The binder covers a surface of the molybdopterin synthase sulfur carrier subunit from Secundilactobacillus that runs from a largely nonpolar patch out along the protein's tail, with charged side chains around the rim. The binder is a 68-residue miniprotein that meets this surface mainly with its second and third helices.

Target sequence: MGGMTMQLKVKLFAMLREQLGETVTLNLGDKATAEAVKPALIERFPAAKPILETARLAINQDFVSDEAMTLAPGDEVALIPPVSGG

Starting binder: PIRRLLRYHGDERKVRRALRLAREYLKHAGRISEHDRDVVYDIVKAVLKVDDRTAVKMRDEIIRILSQ

Here is the predicted structure of the unmutated complex.
């Protein structure tokens, strides 16, 4: 049972919110980095892969520049769709 | 500058953070669409946690600032 995981709430913006819900709770490994977020969302919502692949991750109110950044349970995570046509 | 935004929310650090995030989001935008405005609204709500009416006003002011 149960390997060690961290629960992370991801806030979804705009059309992502409308299609997938305002938040999604992910179970990630306890050493997960920012790069794990989008693949976990895509696994959960495979039909949304095109939108999820183009969206940008923001952590603690900054767009992520280092995807190797380690996540902590208290981090505020948002997924923001690209500018339209962008 | 941000003087008009500070009328709506007095925490200058949070206001500057919301503006910075919106600027980065719109960095490569050509025309700002209804979708883009909805994202800026969500940025305002998430960072500043203001009521809906204030968020609309701040969204519009942020877009005005960034379109200059």
């Amino acid at each position: 049972m149960g390997g060690m995981t961290m629960q992370l709430k991801v806030k979804l913006f705009a059309m992502l919110r409308e299609q997938l819900g305002e938040t999604v709770t992910l179970n990630l490994g306890d050493k997960a980095t920012a790069e794990a977020v989008k693949p976990a969302l895509i696994e959960r919502f495979p039909a949304a892969k095109p939108i999820l692949e183009t969206a940008r991750l923001a952590i603690n109110q900054d767009f992520v520049s280092d995807e190797a950044m380690t996540l902590a349970p208290g981090d505020e995570v948002a997924l923001i769709p690209p500018v339209s046509g962008g | 500058p941000i003087r008009r935004l500070l009328r709506y929310h007095g925490d200058e650090r949070k206001v500057r953070r919301a503006l910075r995030l919106a600027r980065e989001y719109l960095k490569h935008a050509g025309r700002i669409s209804e979708h883009d405005r909805d994202v800026v609204y969500d940025i305002v709500k998430a960072v500043l946690k203001v009521d809906d009416r204030t968020a609309v006003k701040m969204r519009d002011e942020i877009i005005r600032i960034l379109s200059q």

The binder's second helix lies over target Gln61, Asp62 and Phe63, while its third crosses target Phe13, Ala14 and Arg17. Both reach the tail, target Ile80 to Ser84. Every structure and binding change described here is a computational prediction, not an experimental observation. All mutations are in the binder, and each mutant is compared with its parent, the best design so far.

## Mutant 1: L26F, A29V, D38E

Leu26 in the second helix grazes target Val83, and Ala29 in the next loop packs against it. Asp38 in the third helix rests on target Ala14 and forms a salt bridge with target Arg17, close to the like charge of target Glu18.

Once these mutations are introduced, the predicted interaction weakens sharply. The model cannot place the binder reliably. Larger side chains may crowd target Val83, but no single change can be blamed.

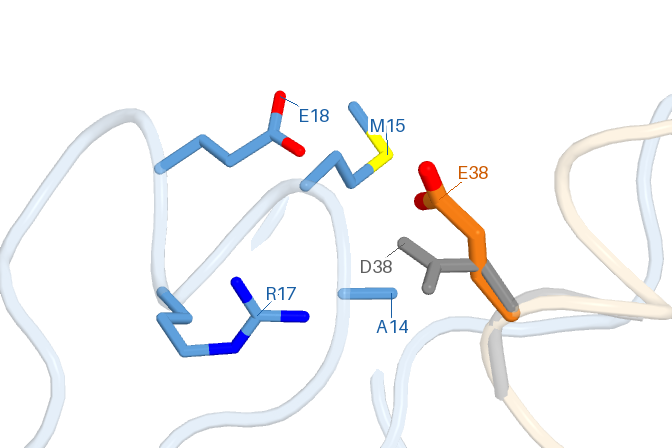
D38E overlaid on the parent's pose near target Ala14, Arg17 and Glu18, with the old side chain gray, the new one orange and target residues blue. Here and below, any dashes link polar atoms that lie close in one sampled model; the description keeps to bonds found in a majority of the models.

## Mutant 2: D42F

Asp42, in the third helix, packs against target Phe13, hydrogen-bonds to the backbone of target Ala14 and pairs with target Arg17.

The D42F variant is predicted to leave the binder far less able to bind. No dependable pose emerges. Phenylalanine can supply neither the hydrogen bond nor the charge, which probably outweighs any benefit of a ring beside target Phe13.

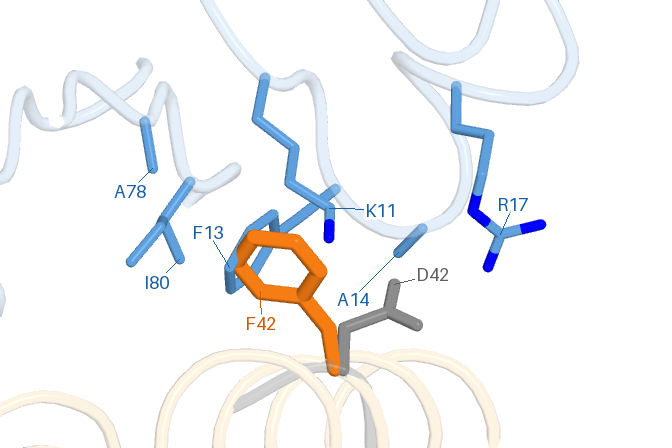
D42F overlaid on the parent's pose near target Phe13, Ala14 and Arg17.

## Mutant 3: L21D, Y25F, V39Y

In the second helix, Leu21 covers target Gln61, Asp62 and Phe63. Tyr25 lies against target Phe63, Ile80, Pro82 and Val83 and hydrogen-bonds to the Pro82 backbone. Across in the third helix, Val39 touches target Pro81.

Following these mutations, the binder is expected to bind much more weakly. Its position becomes uncertain. A carboxylate beside target Asp62, a missing hydroxyl and extra bulk against target Pro81 are all plausible causes.

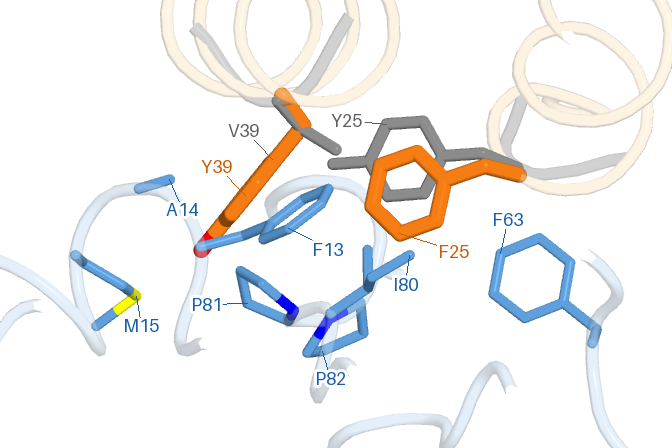
Y25F and V39Y overlaid on the parent's pose near target Phe63, Ile80, Pro81 and Pro82.

## Mutant 4: Y25T

Here only Tyr25 changes, the residue that spans target Phe63 and the tail.

With Y25T, binding is expected to fall far below the parent's. Thr25 reaches only target Phe63. Elsewhere, binder Glu24 loses its salt bridge with target Arg56, and binder His35 and Val39 slip off target Ser84 and Pro81. Threonine seems too short to fill the space that the ring occupies.

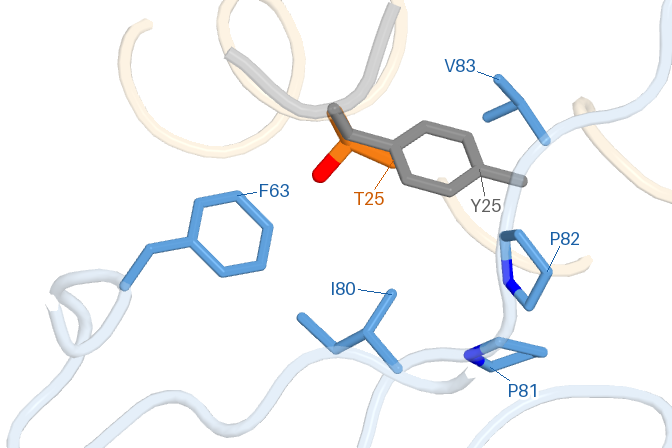
Y25T with target Phe63, Ile80, Pro82 and Val83.

## Mutant 5: Y25R, D36L, D38F

Alongside Tyr25 on its nonpolar patch, two acids in the third helix change. Asp36 touches target Val83 and hydrogen-bonds to the side chain and backbone of target Ser84, while Asp38 pairs with target Arg17.

Once all three mutations are in place, the modelled interaction weakens greatly, and no convincing complex forms. The combination puts charge on a greasy surface and takes polar partners away, either of which could be costly.

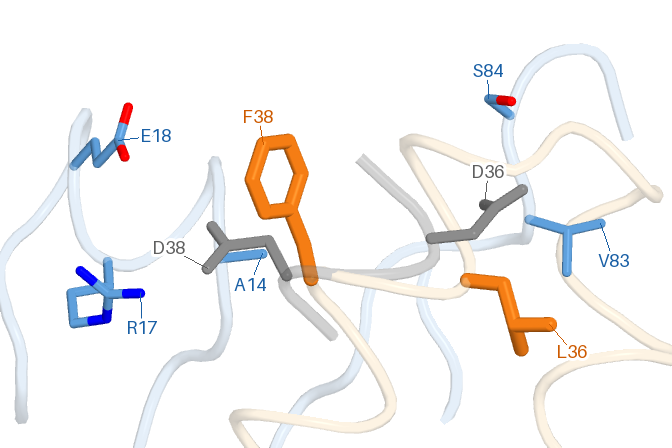
D36L and D38F overlaid on the parent's pose near target Arg17, Val83 and Ser84.

## Mutant 6: R20Y

Arg20, in the second helix, forms a salt bridge with target Asp62.

The R20Y variant is predicted to leave the binder about as able to bind as before. Tyr20 only brushes target Asp62, and the bridge from binder Glu24 to target Arg56 also disappears. These charge pairs may contribute little, as is common where water competes for them. The starting design remains the parent.

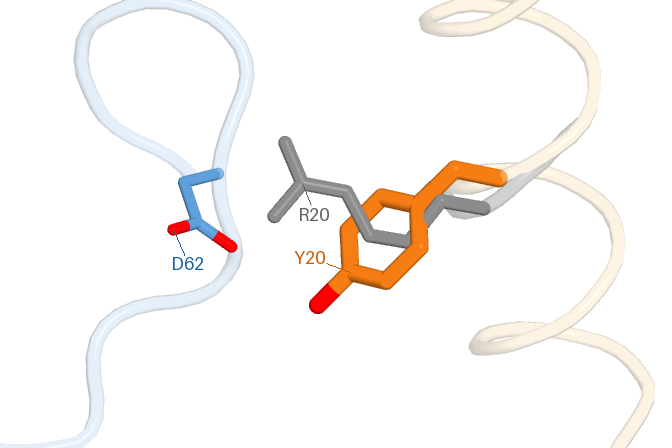
R20Y beside target Asp62.

## Mutant 7: R20Y, S33Y, H35P

Arg20 again gives up its partner, target Asp62. Ser33, in the loop, hydrogen-bonds to target Ser84. His35, early in the third helix, touches target Met15, Pro81 and Ser84 and hydrogen-bonds to the backbone of target Pro82.

Following these mutations, predicted binding is much weaker, with no trustworthy pose. Since R20Y alone is tolerated, suspicion falls on the other two. Proline cannot reproduce the histidine's hydrogen bond and may distort the helix.

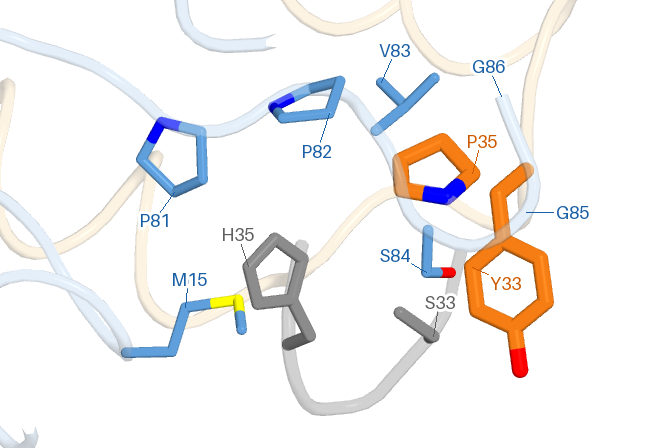
H35P and S33Y overlaid on the parent's pose near target Met15, Pro81, Pro82 and Ser84.

## Mutant 8: R17K, L21E

The binder's own Arg17, in the second helix, rests on target Gln61. Leu21 sits a turn away, over target Gln61 to Phe63.

With this pair, binding is expected to drop steeply from the parent's level. The model finds no settled arrangement. As in mutant 3, an acid at position 21 may be repelled by target Asp62, though neither mutant tests this alone.

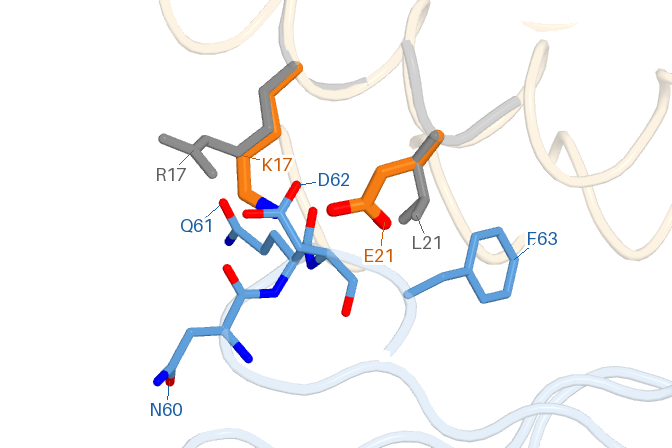
L21E and R17K overlaid on the parent's pose near target Gln61, Asp62 and Phe63.

## Mutant 9: A46L

Ala46, in the third helix, makes only glancing contact with target Lys11, Phe13 and Gln61.

Once A46L is introduced, the predicted interaction strengthens. Leu46 packs against target Phe13, Gln61 and Glu76, and binder Lys49 gains a salt bridge with target Glu76. The longer nonpolar side chain probably fills space that alanine leaves empty. This mutant becomes the parent.

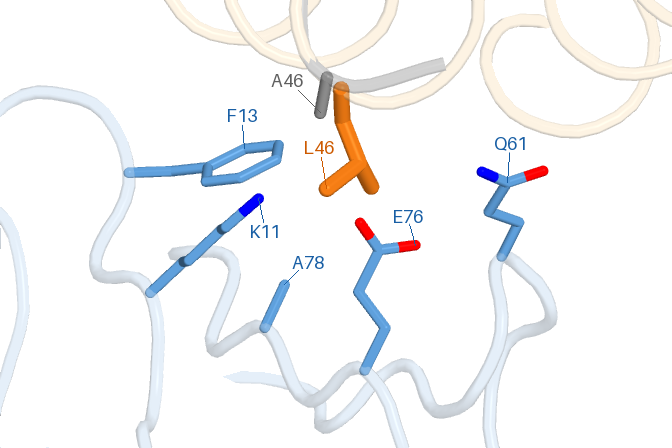
A46L with target Lys11, Phe13, Gln61 and Glu76.

## Mutant 10: D36E, D38E

Asp36 holds target Val83 and Ser84, and Asp38 meets target Ala14 and Arg17. Each keeps its charge and gains a methylene group.

The double variant is predicted to leave the binder better able to bind. Both glutamates keep the same partners. Binder His35 gains contact with target Val83, while binder Ser33 loses its hydrogen bond to target Ser84. These small shifts do not clearly explain the gain. Both mutations are carried forward.

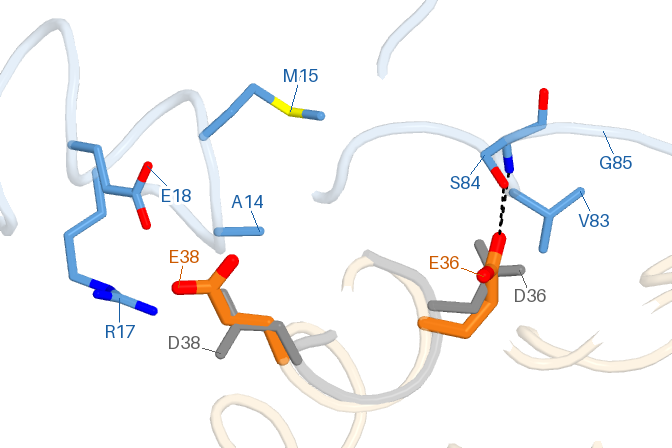
D36E and D38E with target Ala14, Arg17, Glu18, Val83 and Ser84.

## Mutant 11: E38D

This reversion shortens Glu38, which touches target Ala14 and pairs with target Arg17 near target Glu18.

Following E38D, the binder is expected to bind about as strongly as before. Asp38 keeps the packing and salt bridge and lies farther from target Glu18. Either acid seems to serve, suggesting that D36E supplies most of the previous gain. The parent keeps Glu38.

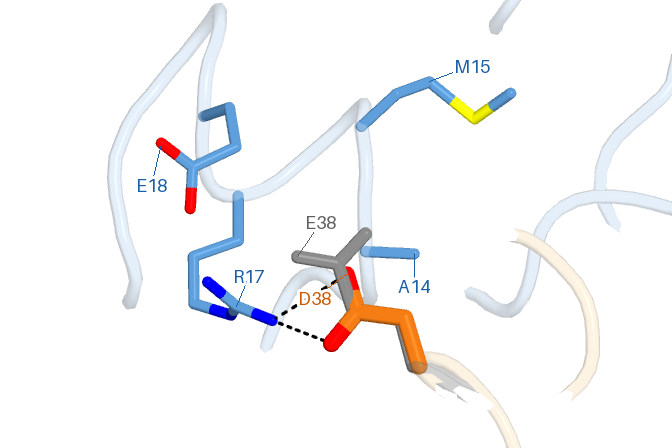
E38D with target Ala14, Arg17 and Glu18.

## Mutant 12: Y25W, D42T, V47I

Tyr25 spans target Phe63 and the tail, Asp42 engages target Phe13, Ala14 and Arg17, and Val47 in the third helix touches target Gln61.

With these mutations, binding is expected to decrease greatly relative to the parent. No reliable pose is found. Threonine removes the charge at position 42, and tryptophan may be too broad for position 25, but their effects cannot be separated.

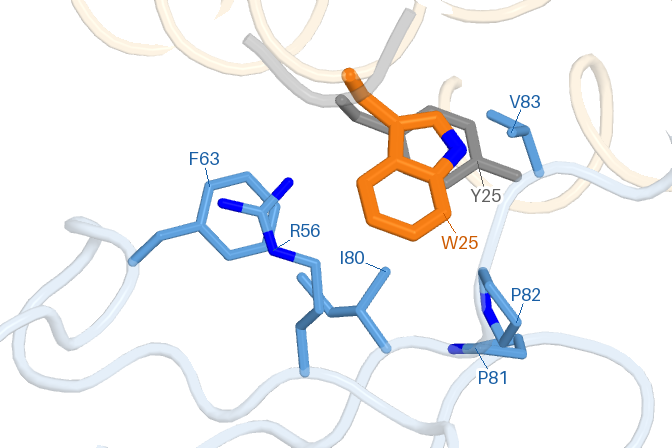
Y25W overlaid on the parent's pose near target Phe63, Ile80, Pro82 and Val83.

## Mutant 13: L21N, E24Y, E38W

Leu21 packs against target Gln61 and Phe63. Glu24, also in the second helix, touches target Phe63 and pairs with target Arg56, while Glu38 pairs with target Arg17.

Once these mutations are introduced, the computed interaction weakens severely, and the binder's placement is unresolved. Losing nonpolar cover over target Phe63 together with both salt bridges may be too much.

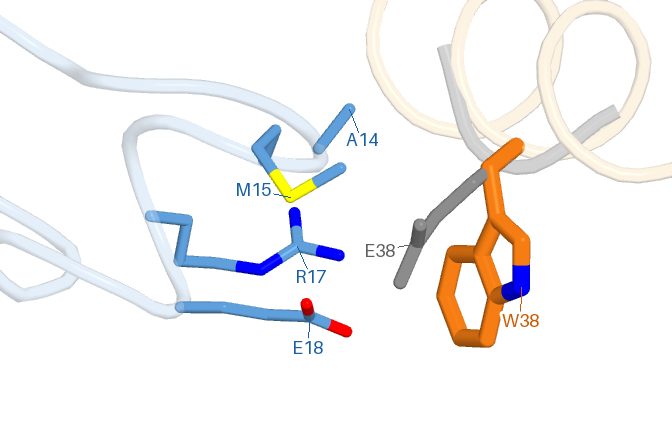
E38W with target Ala14, Arg17 and Glu18.

## Mutant 14: R20K, S33F, L46W

Arg20 pairs with target Asp62, Ser33 now just skims target Ser84, and Leu46 lies against target Phe13 and Glu76.

This variant is predicted to leave the binder better able to bind. Lys20 and Phe33 hardly engage the target, whereas Trp46 spreads across target Lys11, Phe13, Ala58, Gln61, Glu76, Val77 and Ala78. A broad indole suits this stretch of sheet, where small alanines leave room. It is the likeliest contributor, although it is not tested alone. All three mutations pass into the new parent.

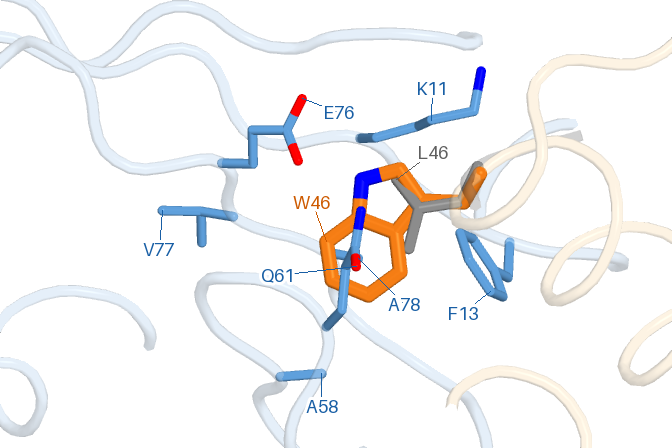
L46W with target Lys11, Phe13, Ala58, Gln61, Glu76, Val77 and Ala78.

## Mutant 15: Y25M, F33R, E36T

All three positions face the target's tail. Tyr25 links it to target Phe63, Phe33 grazes target Ser84, and Glu36 touches target Val83 and hydrogen-bonds to Ser84.

Following these mutations, the binder is expected to bind far more weakly. Met25 contacts target Arg56, Phe63 and Ile80 but misses Pro82 and Val83. Arg33 and Thr36 only brush target Val83, and the hydrogen bonds from position 36 vanish. Binder Leu26 and Val39 move onto target Val83 as other tail contacts are lost, so the grip on the tail probably loosens.

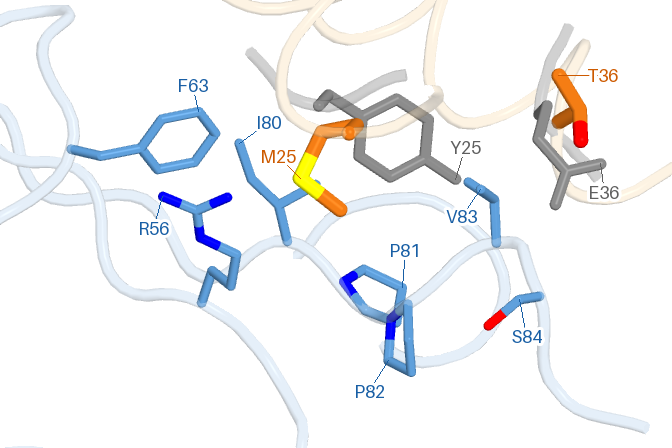
Y25M and E36T with target Arg56, Phe63, Ile80, Val83 and Ser84.

## Mutant 16: E24T, D42L

Glu24 contacts target Arg56 and Phe63, while Asp42 contacts target Phe13, Ala14 and Arg17.

With this pair, binding is expected to fall well below the parent's. Thr24 and Leu42 keep their packing on target Phe63 and Phe13 but lose their polar interactions. Binder Glu38 also loses target Arg17, and binder Trp46 loses target Val77. Position 42 is the stronger suspect, since D42F alone is damaging and mutant 6 loses the Glu24 bridge without evident cost.

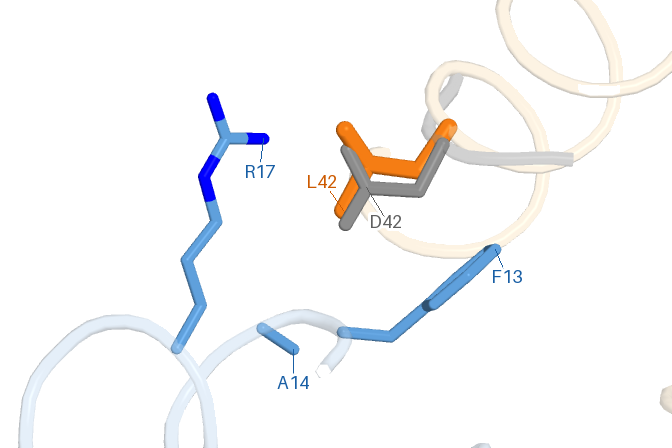
D42L with target Phe13, Ala14 and Arg17.

## Mutant 17: Y25V, R31H

Tyr25 covers target Phe63, Ile80, Pro82 and Val83. Arg31, in the loop, has no lasting contact with the target.

Once these mutations are introduced, the predicted interaction weakens. Val25 retains target Phe63 and Val83 but not Ile80 or Pro82, and His31 stays unengaged. Binder Ala29, His35 and Glu36 each lose contact or bonding with the tail. As with threonine, a short side chain probably underfills the site.

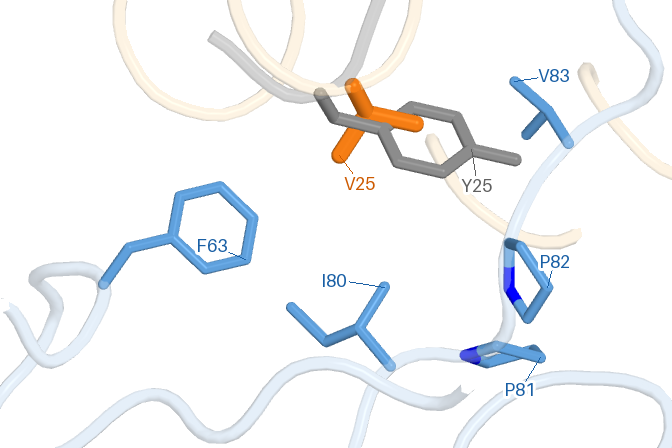
Y25V with target Phe63, Ile80, Pro82 and Val83.

## The best design and what the target wants

The best design is mutant 14, which differs from the start by R20K, S33F, D36E, D38E and A46W. It is predicted to bind far better than the starting binder, with a confidently modelled interface.

Final binder: PIRRLLRYHGDERKVRRALKLAREYLKHAGRIFEHEREVVYDIVKWVLKVDDRTAVKMRDEIIRILSQ

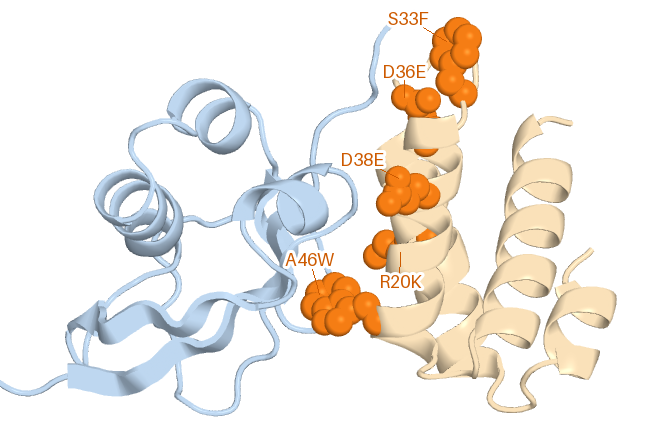
The final complex, with the target pale blue, the binder pale orange and side chains that differ from the start shown as orange spheres.

The predictions favor a large hydrophobic side chain at binder position 46, covering target Phe13 and the neighboring sheet, with binder Lys49 nearby to pair with target Glu76. They favor tyrosine at 25, spanning target Phe63 and the tail, and aspartate at 42, meeting the backbone of target Ala14 and the charge of target Arg17. Every mutant that replaces either fares worse.

Along the tail, they favor glutamate at 36 for target Ser84, alongside the original His35. Either acid suits position 38, and leucine is the safest choice at 21, although its replacements appear only in combinations. Position 20 tolerates change. The predictions argue against shortening Tyr25, placing acids beside target Asp62, or exchanging the acids that face target Arg17 and Ser84 for uncharged side chains. On this surface, added bulk appears to help where it fills unused space and leaves the central polar contacts intact.